Designing a nanobody against a Pseudomonas 3'-5' exonuclease

The target is a 3'-5' exonuclease from Pseudomonas: MSKPRAEVAIDLETLSTSPAAKLLSIGAVAVCAATGQTIKFYTATSVASQPVRKTDASTLDWWSTQSPDARKAFDYAHSDECPTLAEGLTQLTDWLGKLGETHDVHVWGNGADFDIGILNHAYKEISPFVPWYFRNVRDMRTLYDITKRFGLEIKVPRVGTHHNALDDAQFQADVIMESLRQLDDLASQLRAADALAAELVGSA

The starting nanobody, numbered sequentially along its chain, is the first template: EVQLVESGGGLVQAGGSLRLFCAASGFTFGNYDIAWLRQAPGKRREWVALIMDDGSTSYADSVKDRFTISRDNAKNTVSLQMNSLKPEDTAIYFCAREVRKPYDLWGQGTQVTVSS

All structures here are computed, and every verdict on binding is a prediction drawn from their interfaces rather than a measurement.

What does R100D do in the binder's CDR3, where the arginine hydrogen-bonds to the backbone of target N110, packs on F114 and lies near the like charge of R141? The mutant ranks lower than the template. The aspartate forms a salt bridge with R141 but gives up both earlier contacts, and binder P102 leaves target T59. Arginine's reach probably matters more than the charge match.

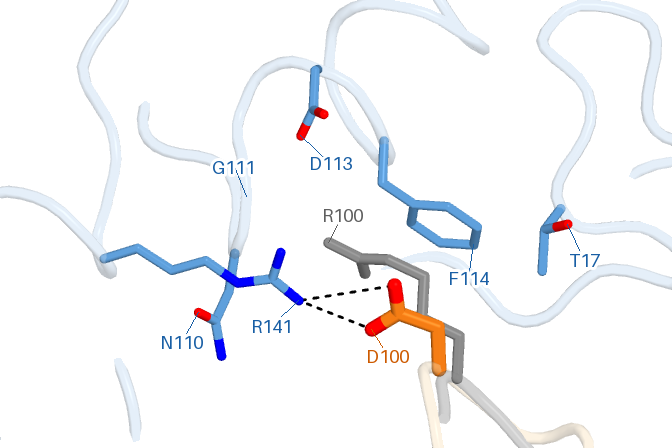
R100D beside target N110, F114 and R141, with the old side chain gray, the new one orange and target residues blue. The close-ups each come from a single predicted structure, whose polar contacts are dashed; some don't hold up in repeat predictions, and the text doesn't count them.

How does L50N/K101L fare? Binder L50, in CDR2, rests on target H162, while K101, in CDR3, forms a salt bridge with target E13, packs on W62 and W63, and hydrogen-bonds to W62 through its backbone. The pair brings a large predicted loss. The mutant has no reliable placement on the target, so contacts cannot show which substitution is responsible.

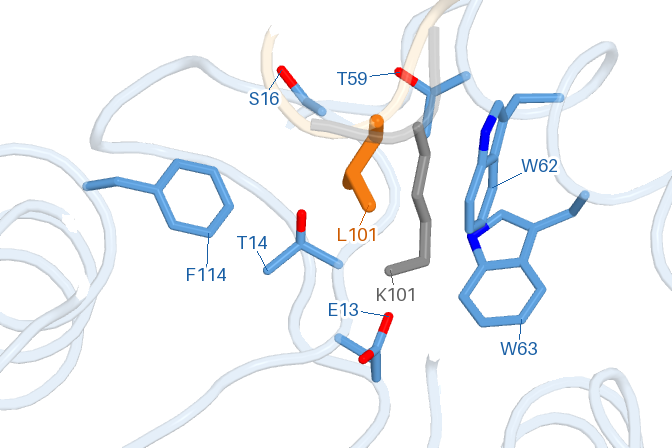
K101L among target E13, T59, W62 and W63.

What about E98M, at a CDR3 glutamate that both hydrogen-bonds to target W62 and packs against it? This is predicted to be very damaging, and the binding pose becomes uncertain. Methionine keeps a flexible chain but is a poor hydrogen-bond acceptor, which suggests that packing alone is not enough here.

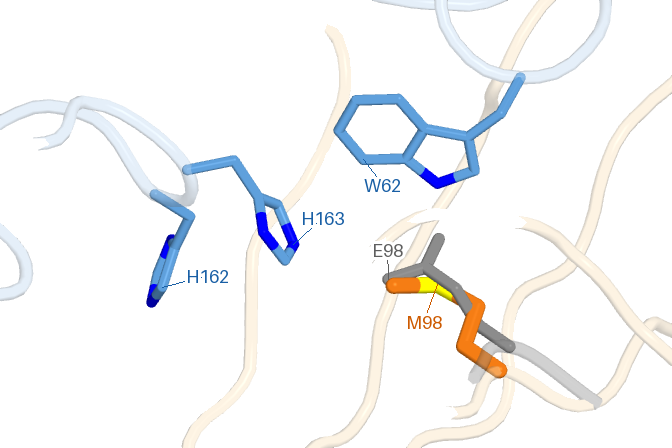
E98M with target W62, H162 and H163.

And if the same glutamate, with the same hold on target W62, undergoes E98Q? The mutant ranks far lower, again without a dependable pose. Glutamine has nearly the same shape and can still hydrogen-bond, so the two results together point to a need for the charged carboxylate itself.

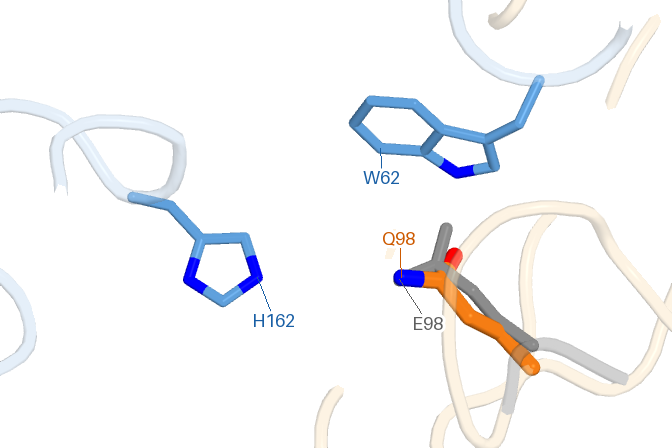
E98Q overlaid on the template's pose, near target W62 and H162.

Binder Y103, also in CDR3, packs on target W62 and T65 and hydrogen-bonds to T65. What follows from Y103W? A large predicted loss follows, and the model cannot place the binder with confidence. Tryptophan is aromatic too, but it is bulkier and lacks the hydroxyl, and either difference may spoil the fit against this target helix.

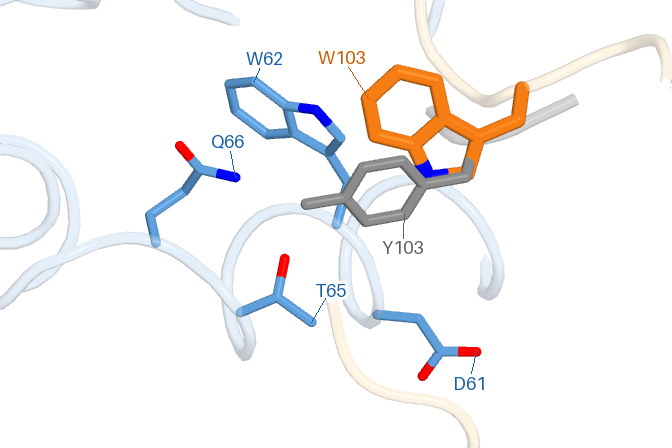
Y103W next to target W62, T65 and Q66.

In CDR2, binder S56 hydrogen-bonds to target R158, so how does S56L compare? It ranks lower. The leucine finds no lasting partner, and binder P102 loses its packing on target S58 and T59. A larger, purely hydrocarbon side chain seems less suited to the arginine's neighborhood than a small one with a hydroxyl.

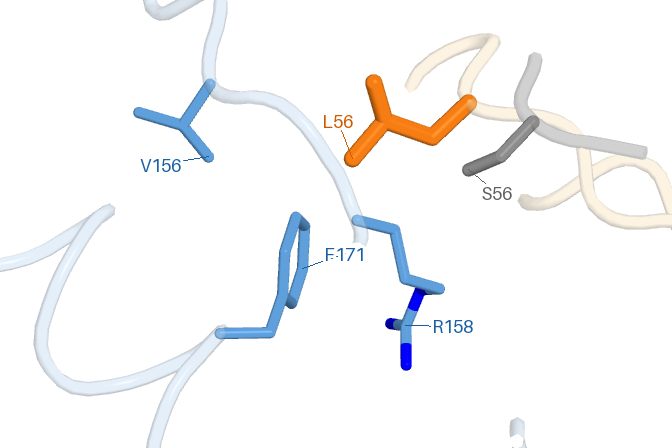
S56L near target V156, R158 and F171.

What is the effect of P102Y, where the CDR3 proline packs on target T17, S58 and T59? The substitution is predicted to be advantageous, and this mutant becomes the template. Tyrosine keeps T17 and S58, while binder K101 gains packing on T17 and T59 and moves its backbone hydrogen bond from W62 to T59. Removing proline's constraint may let the loop settle better, even though binder D54 loses a salt bridge with target R158.

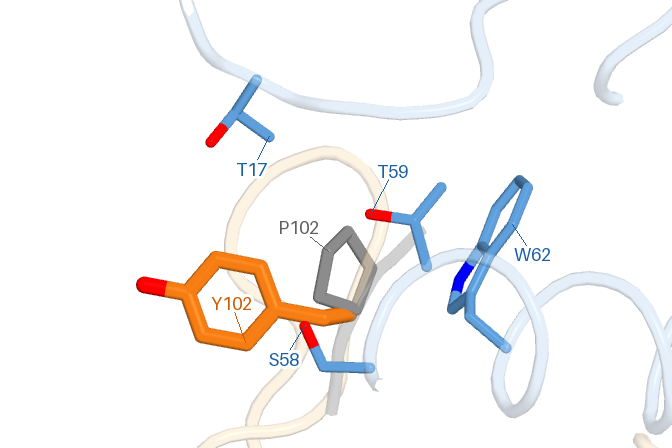
P102Y against target T17, S58, T59 and W62.

Binder Y103 now hydrogen-bonds to target Q66 as well as T65, and still packs on W62 and T65. Where does Y103Q stand? It stands far below the template in the ranking. Glutamine retains only the W62 packing, while binder E98 stops packing on W62 and K101 leaves target T17. The tyrosine appears to support its neighbors in a way that a flexible polar chain cannot.

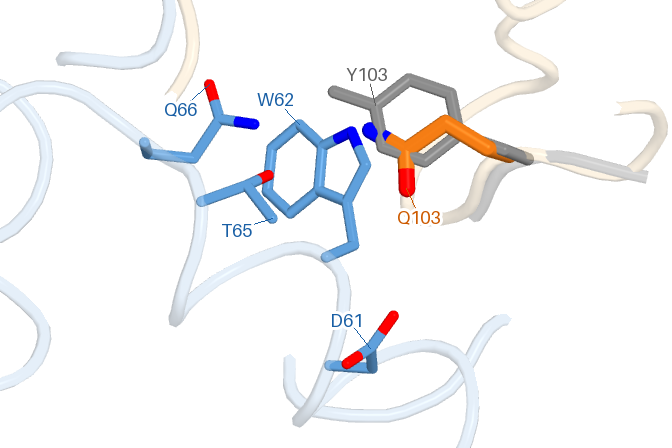
Y103Q with target W62, T65 and Q66.

What happens with L50P/Y102L, given that binder L50 only grazes target H162 and H163, and Y102 packs on T17 and S58? The mutant is a large predicted loss. P50 still brushes H162, on which binder W47 now packs, but L102 keeps only S58. Binder K101 also loses target T17, and M52 loses R158. Proline may distort the start of CDR2, or leucine may cover too little surface; the pair cannot tell us which.

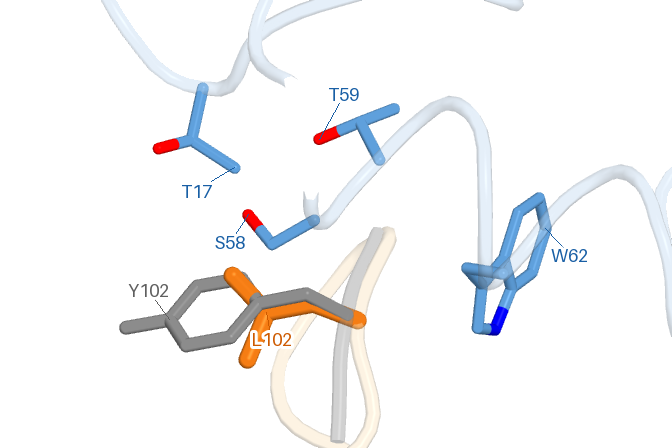
Y102L beside target T17, S58 and T59.

How about S56T/K101I? Binder S56 by now makes only glancing contact with target R158, and K101 has its salt bridge to E13, its backbone bond to T59 and packing on T17, T59, W62 and F114. The mutant ranks higher and is the new template. T56 packs on R158, while I101 gives up E13 and F114, adds T14 and keeps the rest. A branched nonpolar side chain plausibly suits the threonine methyl groups and tryptophan ring here, though either substitution could supply the gain.

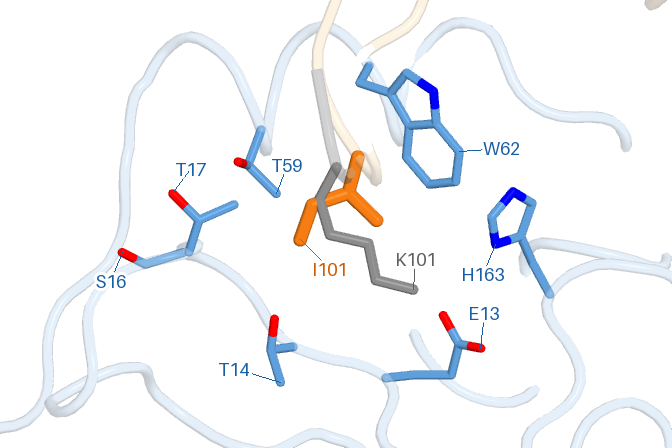
K101I among target E13, T14, T17, T59 and W62.

What comes of I101Y/Y103Q, replacing the isoleucine that sits among target T14, T17, T59 and W62 and the tyrosine that holds W62, T65 and Q66? The combination is predicted to be very damaging. Y101 hydrogen-bonds to target E13 and the L12 backbone and packs widely, reaching W63 and F114. However, Q103 hardly meets W62, and binder R100 loses packing on target T17 and a salt bridge with D113. Y103Q alone was already a large predicted loss, so Y101 need not be at fault.

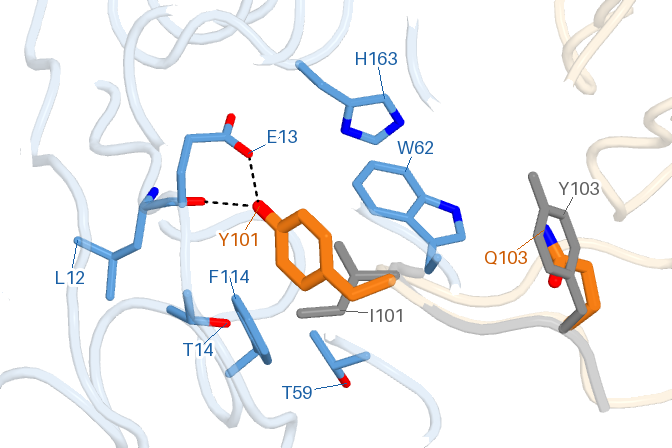
I101Y/Y103Q with target L12, E13, T59, W62 and F114.

How does the binder respond to L50S/E98I/R100Y/I101L? In the template, L50 skims target H162, E98 bonds to W62, R100 engages T17, N110, D113 and F114, and I101 packs on T14, T17, T59 and W62. The mutant ranks far lower and has no trustworthy pose. Losing E98 or R100 was unfavorable before, so those are reasonable suspects, but no substitution is isolated here.

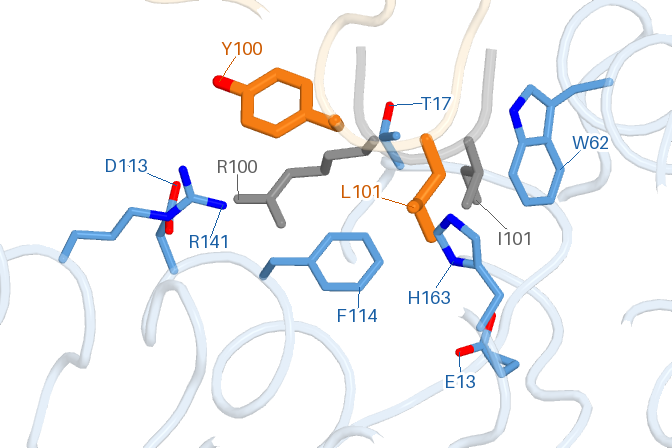
I101L and R100Y overlaid on the template's pose, near target T17, W62, D113 and F114.

Binder G30, in CDR1, has no steady partner, and D54, in CDR2, just brushes target R158. What does G30S/D54T change? The pair is predicted to be tolerated, ranking about level with the template, which is kept. Neither new residue holds a contact, and binder T56 stops packing on R158. These positions apparently contribute little in this setting.

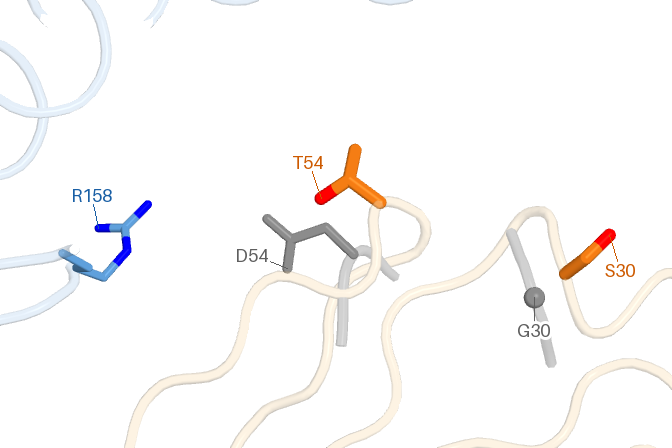
G30S/D54T, with target R158 drawn.

And N31D/L50V/M52E/D54T? Binder N31, in CDR1, has no regular contact, L50 and D54 lightly touch target H162 and R158 respectively, and M52 packs on R158. The result is a predicted gain, and all four substitutions enter the template. E52 forms a salt bridge with R158, T54 packs on target Y144, and binder D53 pairs with target R141. D31 stays free, V50 still grazes H162, and T56 leaves R158. Matching an acid to R158 is a plausible reason, but the credit belongs to the set.

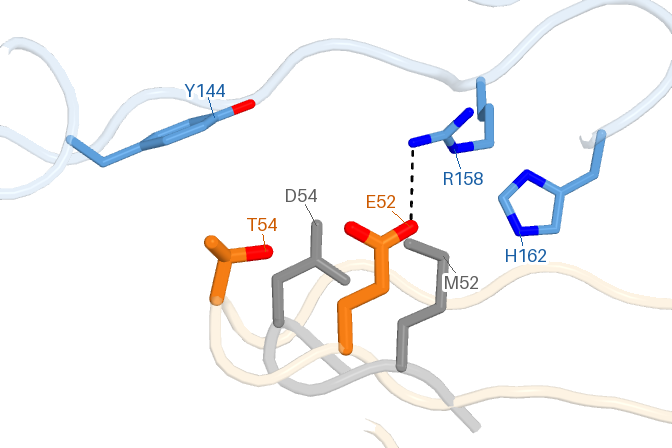
M52E and D54T near target Y144, R158 and H162.

Binder I101 now packs on target T14, S16, T17, T59 and W62. What does I101S make of that site? The mutant ranks lower. Serine preserves the backbone hydrogen bond to T59 but packs only on W62. The position therefore seems to need enough side chain to fill the space, in addition to its backbone bond.

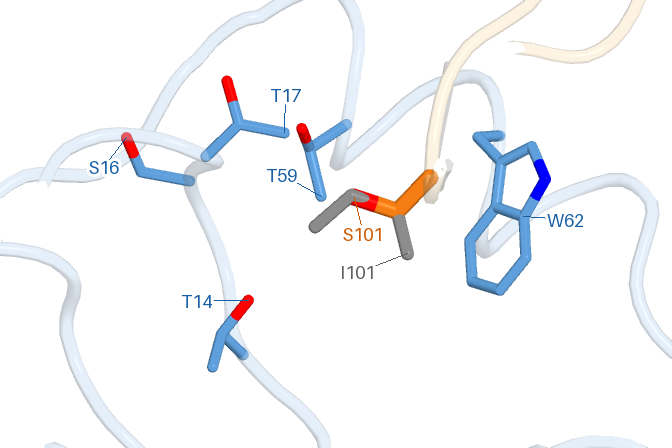
I101S among target T14, S16, T17, T59 and W62.

What is the outcome of D53N, at the CDR2 aspartate that forms a salt bridge with target R141? The ranking is essentially unchanged, and the template keeps D53. Asparagine makes no stable contact, so the bridge seems to add little, perhaps because pairing the charges only just repays the cost of removing their water.

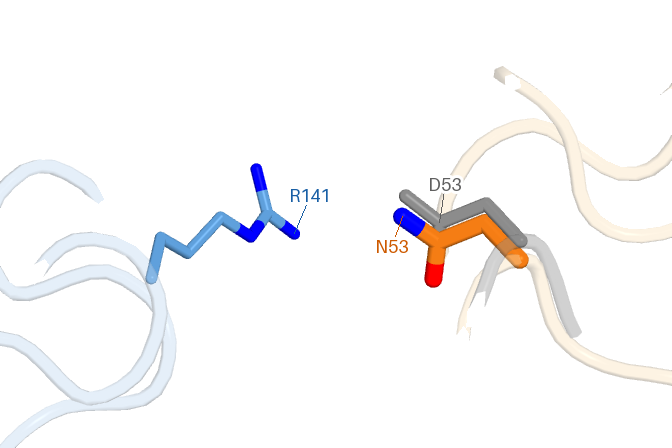
D53N beside target R141.

How does V50H/Y102P compare, with binder V50 at the edge of target H162 and Y102 lying on T17 and S58? It is a large predicted loss, with no convincing pose. Restoring proline undoes an earlier predicted gain, which probably contributes, but the bulkier, polar histidine may also fit poorly.

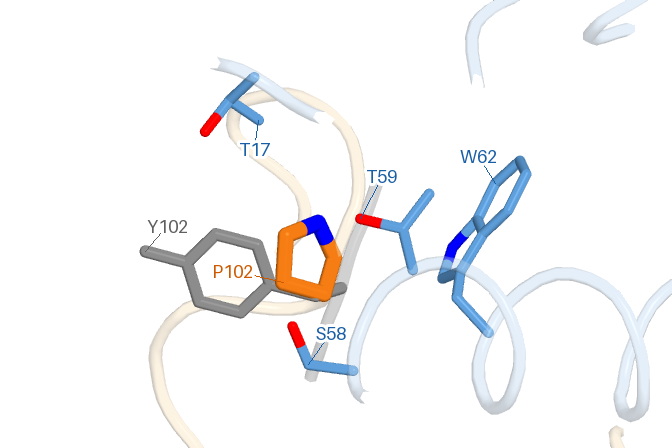
Y102P with target T17, S58, T59 and W62.

What does Y103V do to the tyrosine's packing on target W62 and T65 and its hydrogen bonds to T65 and Q66? The substitution is predicted to be damaging. Valine scarcely reaches W62, binder E98 loses its packing there, and binder D53 parts from target R141. With tryptophan and glutamine also ranking lower, the site seems to call for tyrosine's particular combination of ring and hydroxyl.

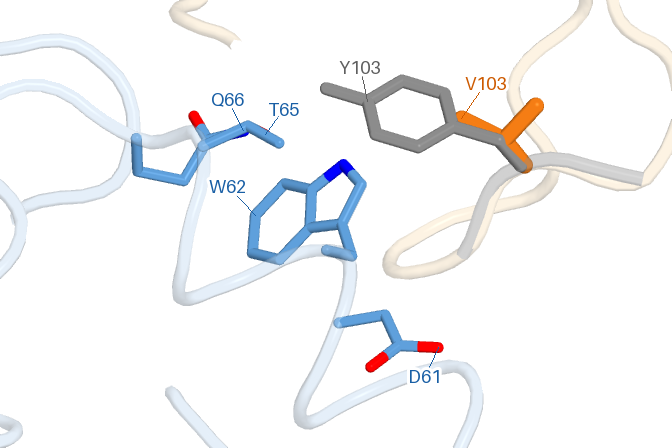
Y103V next to target W62, T65 and Q66.

The best design overall carries N31D/L50V/M52E/D54T/S56T/K101I/P102Y, ranks far higher than the starting nanobody and has a confidently predicted interface: EVQLVESGGGLVQAGGSLRLFCAASGFTFGDYDIAWLRQAPGKRREWVAVIEDTGTTSYADSVKDRFTISRDNAKNTVSLQMNSLKPEDTAIYFCAREVRIYYDLWGQGTQVTVSS

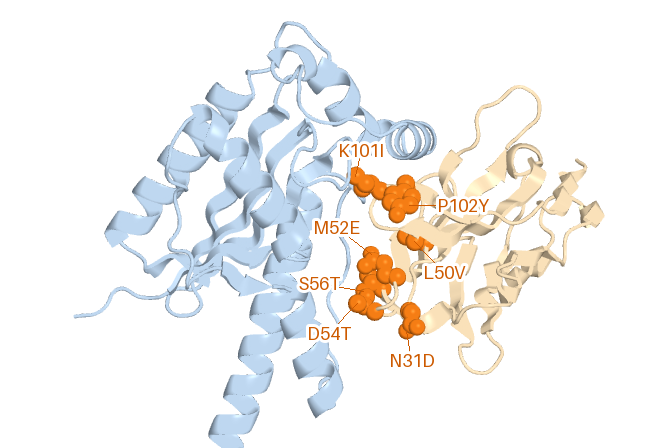
The whole final complex, with the target pale blue, the binder pale orange and side chains that differ from the start as orange spheres.

The predictions favor a binder whose CDR3 grips the target helix bearing S58, T59, W62 and T65, while framework L37 and W47 also hold T65. They favor glutamate at binder position 98 for target W62, tyrosine at 103 for W62, T65 and Q66, and arginine at 100 to reach the N110 backbone and F114. Position 101 prefers a space-filling side chain such as isoleucine over serine, and 102 prefers tyrosine over proline against target T17 and S58.

In CDR2, the best model places an acid at binder position 52 opposite target R158, with threonines at 54 and 56 on target Y144 and F171, although none of these was tested alone. Position 50 is best left as valine or leucine, with the caution that the polar residues and proline tried there always came with other substitutions. The predictions argue against replacing binder E98 or Y103, even with close relatives, and against leucine at 56. They also give little reason to pursue a salt bridge with target R141, which is dispensable from binder position 53 and comes with a net predicted loss from position 100.